# A nanobody against a CDGSH-type zinc finger protein

We begin with a nanobody and its target, an iron-binding zinc finger CDGSH type domain-containing protein.

Target: MSTETAPVVLTACADGPILVRGDVEIRDAAGRVVPRRRATVALCRCGASGIKPFCDGSHKAIGFRTDDEVPRPPEPVPAPGDGPHRDAP

Starting nanobody: QVQLQESGGGLVQAGGSLRLSCAKSGRTDSIHIMGWFRQAPGKEREFVAAIRWSGGSTNYADSVKGRFTILRDKGMNTAYLQMNSLEPEDTAVYYCAALEPTDDYYDAKQFWGQGTQVTVSS

The two are predicted to dock like this:
């Protein structure tokens, strides 16, 4: 039994969705598992998708921008104490 | 291929109104969002308004909320931008845009019109 798991990688695309790669379960508001069509799933970040939580390209249609935000770290969180870590590419 | 044709631009005094039209033609059945961007001289193109074709939900830039209304007529394959309470800062070339989803959805294709000039004089 492996004591480590491959990381789930979330990539925040500039002016676009959050891409998710790895072994995760996505559920709708009713708690039902949403099947994954592809190894990489794109989640809506712009709020305008017609198929939330998934991206449908609407970020392009509304000129969604991410570089206008003032960078500010979130509130401190407890240190992670258990997960494996790997250098991501 | 989708073609977009804008019309309705022109010169108007501050406080006035204009209505832009954008007709789509060609292979239009897959277009799921239409909208407007604008570009003033020396500035980047910026979002103005968008409308989802089937459901009619809309999005607006903060700078135009309450003054601009985007509409569509599905039978005429046309989107409209009603622009009220125009200000000199609204002066720009206005570009119609149409978005076609791809199999990946997030890599949707966006088509552009050639633009129509709107000039708001003080």
């Amino acid at each position: 039994m492996s004591t480590e798991t491959a990381p789930v990688v979330l990539t925040a695309c500039a002016d676009g969705p959050i891409l998710v790669r790895g072994d995760v379960e996505i559920r709708d508001a009713a708690g039902r598992v949403v099947p994954r069509r592809r190894a990489t799933v794109a989640l809506c970040r712009c709020g305008a998708s017609g198929i939330k939580p998934f991206c449908d390209g609407s970020h392009k249609a509304i000129g969604f921008r991410t570089d206008d935000e003032v960078p500010r770290p979130p509130e401190p969180v407890p240190a992670p104490g258990d997960g494996p870590h790997r250098d991501a590419p | 291929q989708v073609q977009l044709q804008e019309s309705g631009g022109g010169l108007v005094q501050a406080g006035g109104s204009l209505r832009l039209s954008c007709a789509k033609s060609g292979r239009t059945d897959s277009i799921h969002i239409m909208g407007w961007f604008r570009q003033a001289p020396g500035k980047e193109r910026e979002f103005v308004a968008a409308i989802r074709w089937s459901g009619g939900s809309t999005n607006y830039a903060d700078s135009v909320k309450g003054r601009f209304t985007i509409l569509r007529d599905k039978g005429m394959n046309t989107a409209y931008l009603q622009m009220n309470s125009l200000e000199p800062e609204d002066t720009a070339v206005y570009y119609c845009a149409a978005l076609e989803p791809t199999d990946d959805y997030y890599d949707a294709k966006q088509f552009w019109g050639q633009g129509t000039q709107v000039t708001v004089s003080s």

All structures and binding outcomes here came from computation, and none was tested at the bench. Residues are numbered sequentially along each chain, without an antibody numbering scheme.

The starting design sat across the target's C55 and D56 loop and the helix from S58 to I62. Its I33, F37, F47, N59 and L99 gathered around the helix, while R52 reached toward the target's D56. In CDR3, Y105 and Y106 supplied aromatic packing, and D104 and D107 paired with the target's R38 and K60. Each mutant was built on the baseline, the best design up to that point.

## The CDR3 tyrosines

The first mutant combined L99->W, Y105->F and Y106->L. L99 had rested on the target's G57 and A61, Y105 on I51 and D56, and Y106 on L19, A42 and C55. The result was a large predicted loss. No reliable binding arrangement emerged, so the cause could not be located.

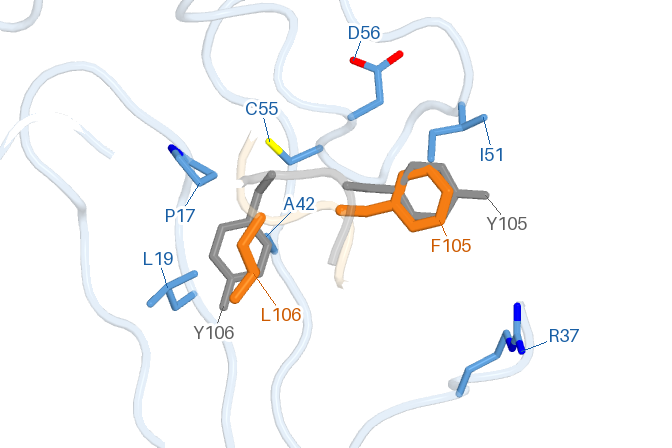
Y106->L and Y105->F, with old side chains gray, new ones orange and target residues, including L19, A42 and C55, blue. Only one of the repeated predictions is pictured each time, with dashes for its possible hydrogen bonds; a bond that most other predictions lack is treated as absent in the text.

Next came I33->L, Y105->M and Y106->N, replacing both tyrosines and an isoleucine that lay against the target's S58 and A61. Predicted affinity decreased sharply. The placement was again uncertain, though removing both rings at once may have cost too much packing surface.

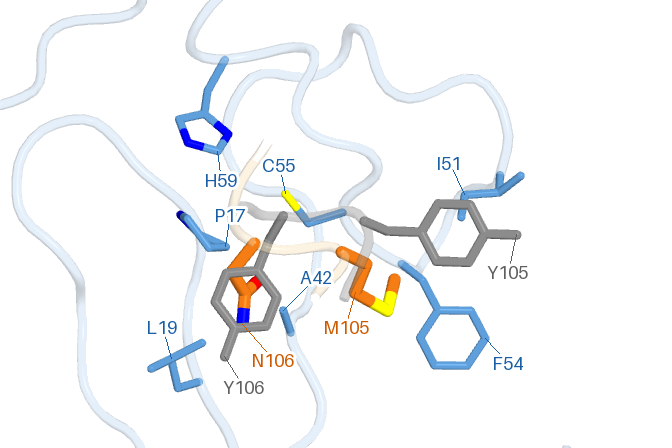
Y105->M and Y106->N, overlaid on the baseline pose near target L19, I51 and C55.

## CDR2 and the acidic side of CDR3

R52->G was paired with D104->Y. R52 had formed a salt bridge to the target's D56 and hydrogen bonds to S58 and the A48 backbone, while D104 had paired with R38. This brought a predicted loss and no dependable pose. Neither replacement carried a charge, which may have mattered.

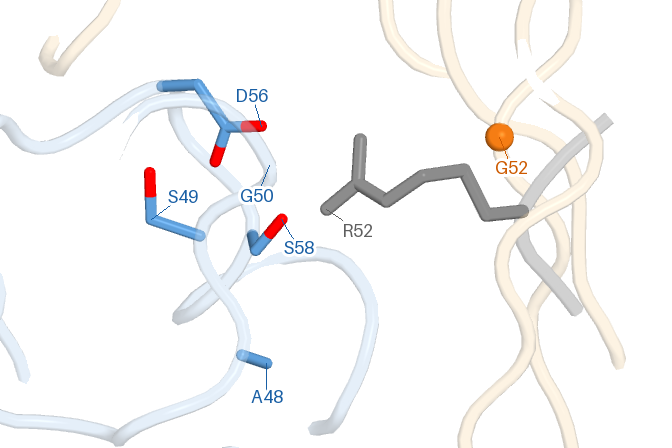
R52->G beside target A48, D56 and S58.

R52->S and D104->Y changed the same positions, joined by D107->N at the partner of the target's K60. The predicted loss was large. There were no trustworthy contacts to inspect, but three salt-bridging residues had been neutralized together.

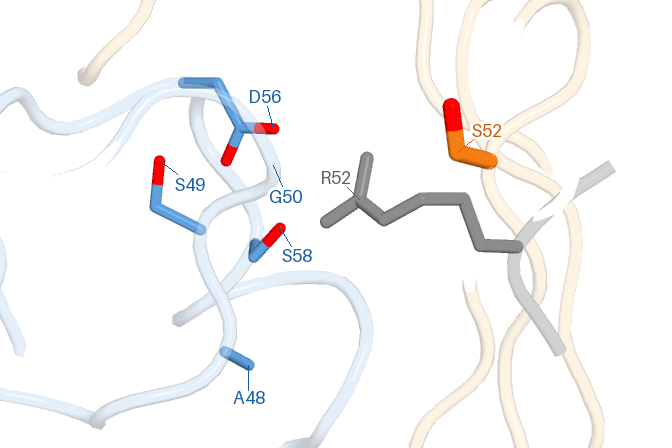
R52->S with target A48, D56 and S58.

Another mutant carried A50->T, D104->E and Y106->L. A50 had only grazed the target's A61 and I62, D104 had held R38, and Y106 had covered the patch around L19. Predicted affinity fell steeply. The charge was conserved this time, and the unsettled pose left the loss unexplained.

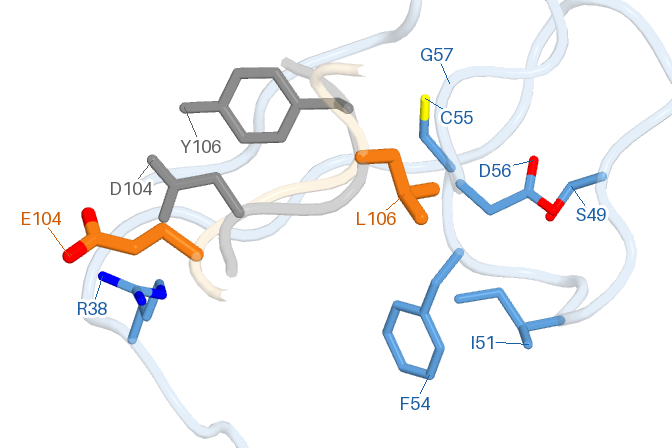
Y106->L and D104->E, overlaid on the baseline pose near target R38, I51 and C55.

I33->V shortened a side chain on the target's helix, and R52->L replaced the partner of its A48, D56 and S58. A large predicted loss followed, without a credible pose. Leucine cannot donate side-chain hydrogen bonds as arginine does, a plausible contributor.

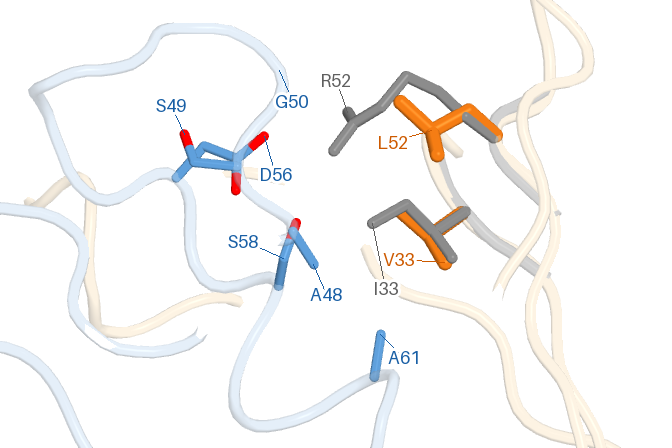
R52->L and I33->V, overlaid on the baseline pose near target D56, S58 and A61.

Then came N59->W, at a CDR2 residue touching the target's I62, with Y106->R, at the ring over L19, A42 and C55. This gave a predicted gain, and both mutations entered the baseline.

W59 spanned the target's A48 and I62, plausibly burying more nonpolar surface. R106 sat near the target's R38, a like charge that hardly explained a gain. Elsewhere, the nanobody's A50 now met I62, L99 met S58 and P101 met D56, while its E44 and R52 lost their salt bridges. Y105 now occupied the patch Y106 had covered. With so much rearranged, neither mutation could take sole credit.

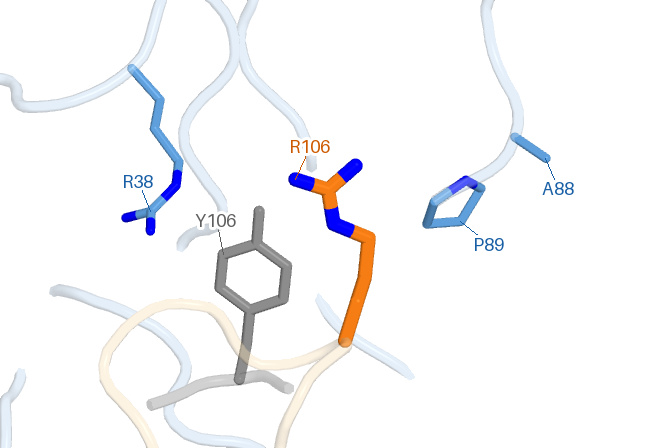
Y106->R near target R38, A88 and P89, with the old binder overlaid on the new pose.

## The nonpolar patch and the target's arginines

On this baseline, D103->Q and Y105->D were tried. D103 had paired with the target's R38, and Y105 had lain across P17, L19, A42, C55, D56, H59 and P89. Predicted affinity decreased. Q103 made only glancing contacts, and D105 formed a salt bridge to R38. That replacement ion pair apparently did not compensate for the missing ring.

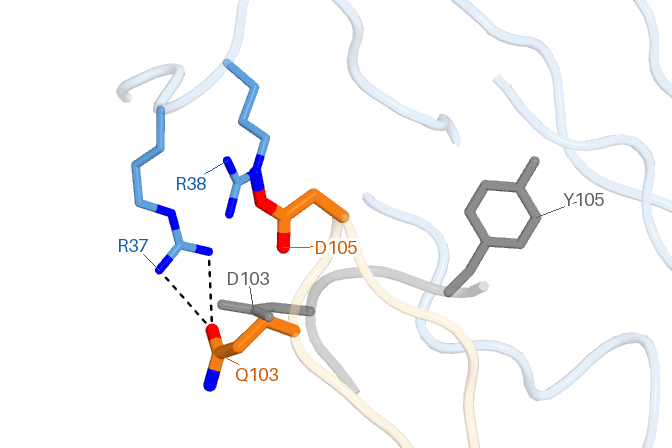
Y105->D and D103->Q near target R37 and R38, with the old binder overlaid on the new pose.

I33->F, W59->I and R106->L altered the residues facing, respectively, the target's S58 and A61, its A48 and I62, and its R38. The outcome was a large predicted loss. The pose shifted: F33 kept the same partners, L106 found the target's C13, P17 and L19, and I59 retained only I62. Isoleucine may have been too short to bridge to A48.

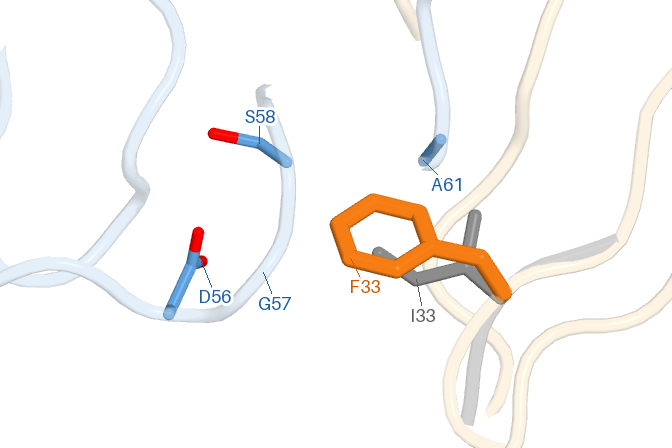
I33->F near target S58 and A61, with the old binder overlaid on the new pose.

W59->N restored the starting residue opposite the target's A48 and I62, while D103->G and D104->E changed both partners of its R38. Predicted affinity dropped substantially. E104 kept a salt bridge, but G103 had none, and N59 missed A48. Less packing and less charge pairing could both have contributed.

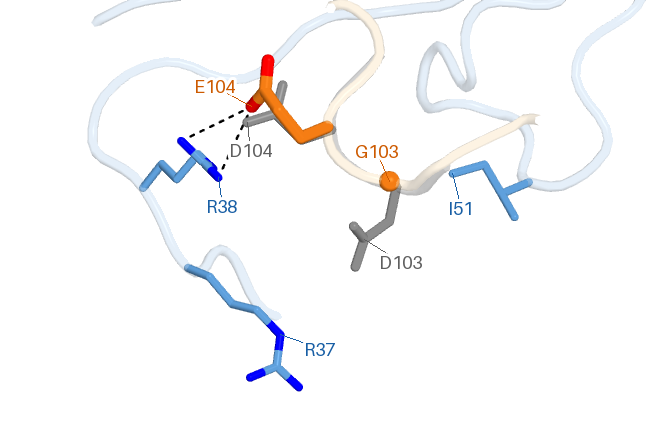
D103->G and D104->E with target R37, R38 and I51.

L99->Y, D104->S and Y105->T changed a contact with the target's S58 and A61, a salt bridge to R38, and the ring on the nonpolar patch. Here the predicted loss was large. The nanobody shifted, with Y99 against the target's K60 and A61, while S104 and T105 scarcely reached the surface. These small side chains probably left too much uncovered.

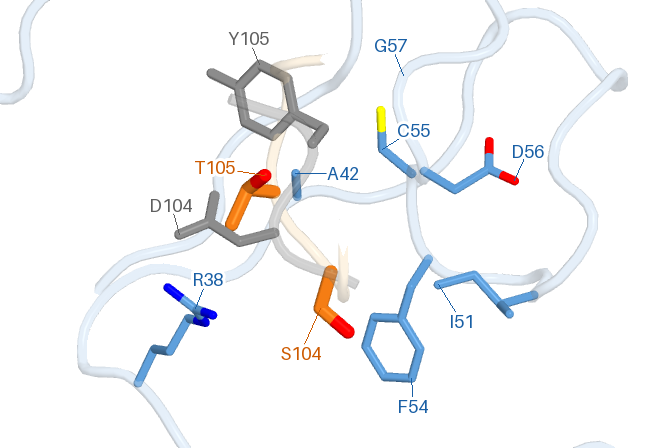
Y105->T and D104->S near target R38, A42 and C55.

## Around the target's D56 and S58

H32->N, T102->S and D104->E came together. H32, in CDR1, had no stable contact on this baseline. T102 had bonded backbone to backbone with the target's D56, and D104 had packed and paired with R38. Predicted affinity increased, and all three mutations were carried forward.

N32 donated or accepted a hydrogen bond at the target's S58, while S102 and E104 preserved their predecessors' interactions. R106 no longer crowded the target's R38, and D103 now paired with R37. The added bond and reduced repulsion may have helped, although no mutation was tested alone.

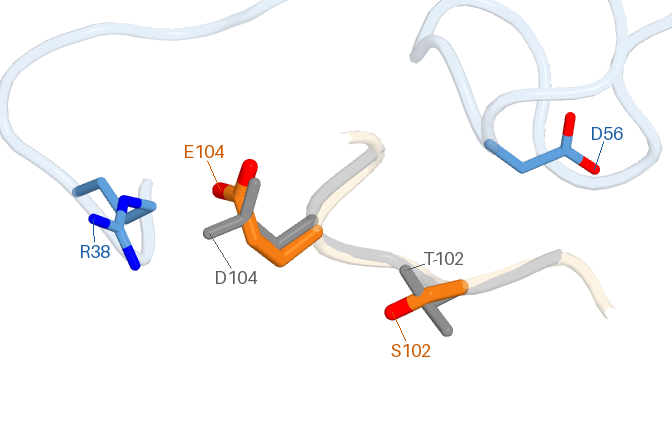
T102->S and D104->E with target R38 and D56.

The following mutant had N32->H, P101->L and R106->Y. N32 had bonded to the target's S58, P101 had rested on D56, and R106 had brushed L19. It produced a large predicted loss. L101 still touched D56, but neither H32 nor Y106 held a lasting contact. The missing hydrogen bond, or a loop loosened without proline, might account for it.

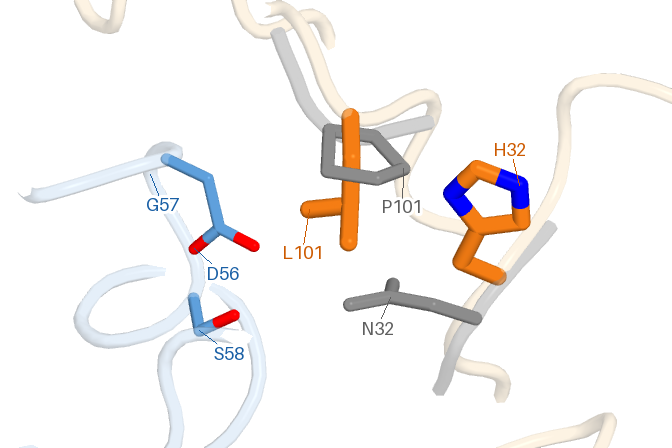
P101->L and N32->H near target D56, G57 and S58.

L99->G, D103->S and Y105->G trimmed the side chains on the target's helix, its R37 and its nonpolar patch. Predicted affinity went down. All three replacements made only faint contact. The nanobody's A108 and Q110 picked up interactions at the target's G57, K60 and A61, seemingly too little to make up the difference.

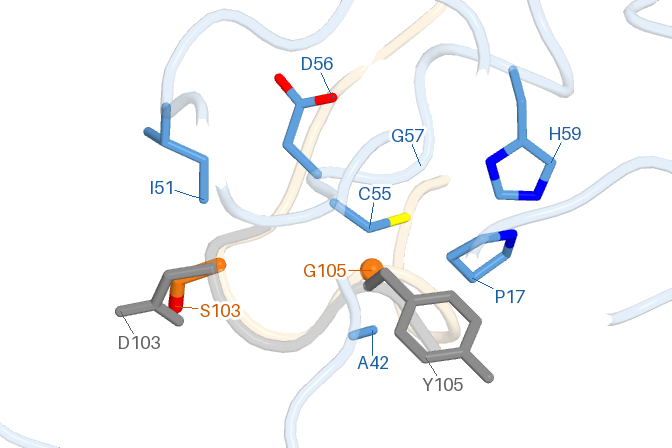
Y105->G and D103->S near target P17, A42, I51 and C55.

R52->K, L99->P and E104->V changed residues that had engaged the target's A48 backbone, its S58 and A61, and its R38. A large predicted loss resulted. The nanobody's K52 lost the backbone bond and approached the target's own K52, suggesting repulsion. P99 kept only A61, V104 could not pair with R38, and N32 lost its hydrogen bond.

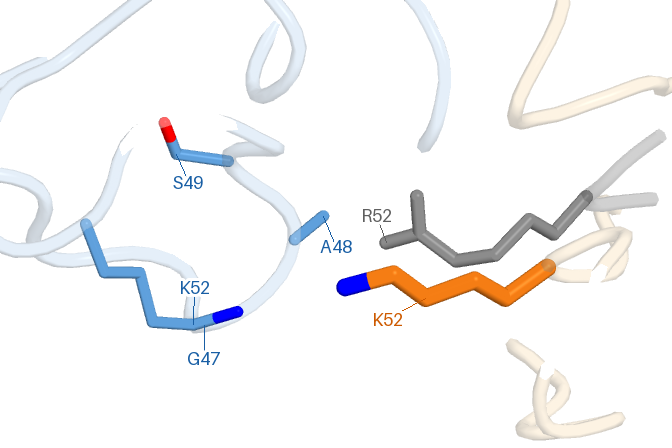
R52->K beside target A48, S49 and K52.

P101->D and D103->Q replaced the proline on the target's D56 and the aspartate paired with R37. This was a predicted loss. D101 made no persistent contact, Q103 only skimmed R37, and S102 lost its backbone bond to D56. N32 switched from the target's S58 to D56. An acid near D56 may have disturbed the loop.

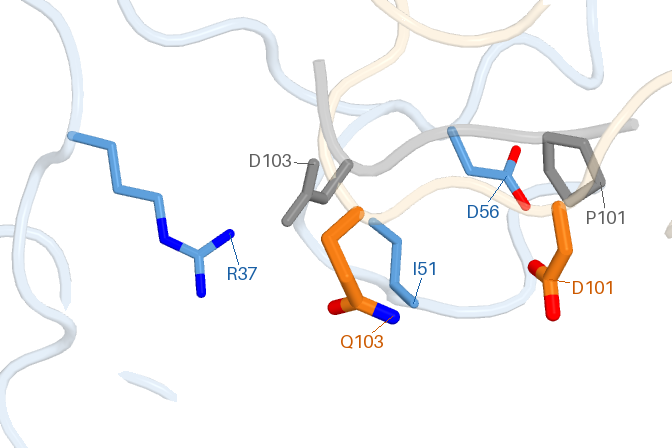
D103->Q and P101->D with target R37, I51 and D56.

P101->L, S102->T and E104->D altered both CDR3 partners of the target's D56 and the partner of R38. Predicted affinity decreased greatly. L101 packed on D56 and G57, and D104 kept the salt bridge, but the hydrogen bonds from positions 102 and 32 disappeared. Since threonine had made that backbone bond earlier, losing proline may have changed the loop's shape.

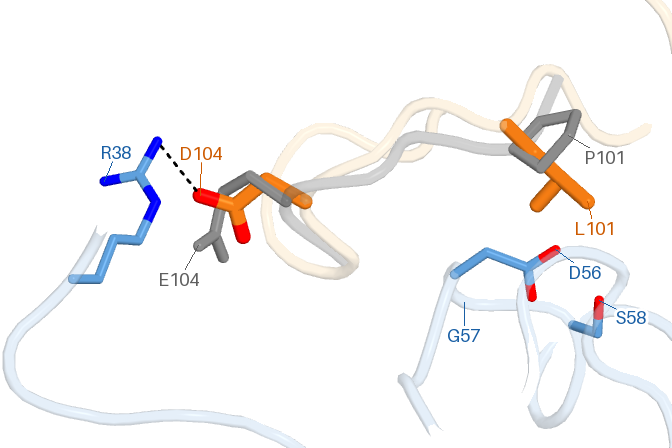
P101->L and E104->D near target R38, D56 and G57.

N32->Y, D103->G and R106->H replaced a hydrogen bond partner of the target's S58, the acid at its R37, and a light contact with L19. The predicted loss was large. Y32 bonded to the D56 backbone, H106 covered P17, L19, A42 and C55, and R52 regained its salt bridge. However, G103 held nothing steadily, and P101 and S102 lost their hold on D56. The new contacts apparently came at the expense of CDR3's fit.

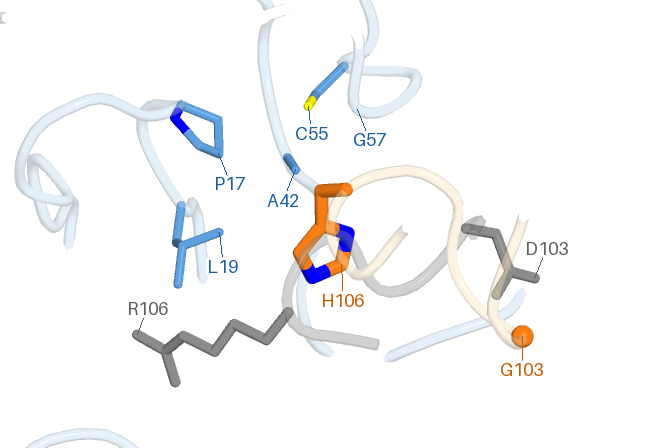
R106->H and D103->G near target P17, L19, A42 and C55, with the old binder overlaid on the new pose.

## The whole interface

The best design carried H32->N, N59->W, T102->S, D104->E and Y106->R. It showed a large predicted gain over the start, with moderate confidence in the modelled interface.

Final nanobody: QVQLQESGGGLVQAGGSLRLSCAKSGRTDSINIMGWFRQAPGKEREFVAAIRWSGGSTWYADSVKGRFTILRDKGMNTAYLQMNSLEPEDTAVYYCAALEPSDEYRDAKQFWGQGTQVTVSS

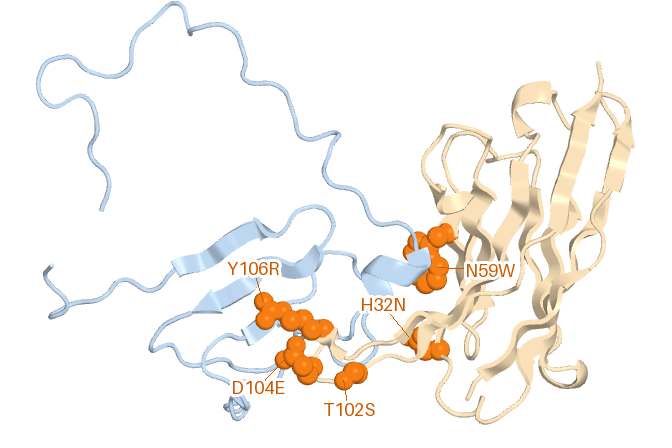
The final complex, with the target pale blue, the nanobody pale orange and side chains that differ from the start as orange spheres.

So what did this target want? Mutations always came in groups, so each preference is an inference. The predictions favored nonpolar cover for the target's helix, from the nanobody's I33, F47, A50 and L99, with a broad W59 reaching from I62 to A48. They favored an aromatic Y105 on the patch around the target's P17, L19, A42 and C55, and acids at 103 and 104 facing its R37 and R38.

Between those regions, they favored P101 and a small S102 along the target's D56, with N32 bonding to S58 and R52 to the A48 backbone. They disfavored designs that shrank W59 or Y105, neutralized either acid, or replaced P101 or R52, even with lysine at 52. Extra packing from position 106 brought no predicted gain in the mutants where those other contacts gave way.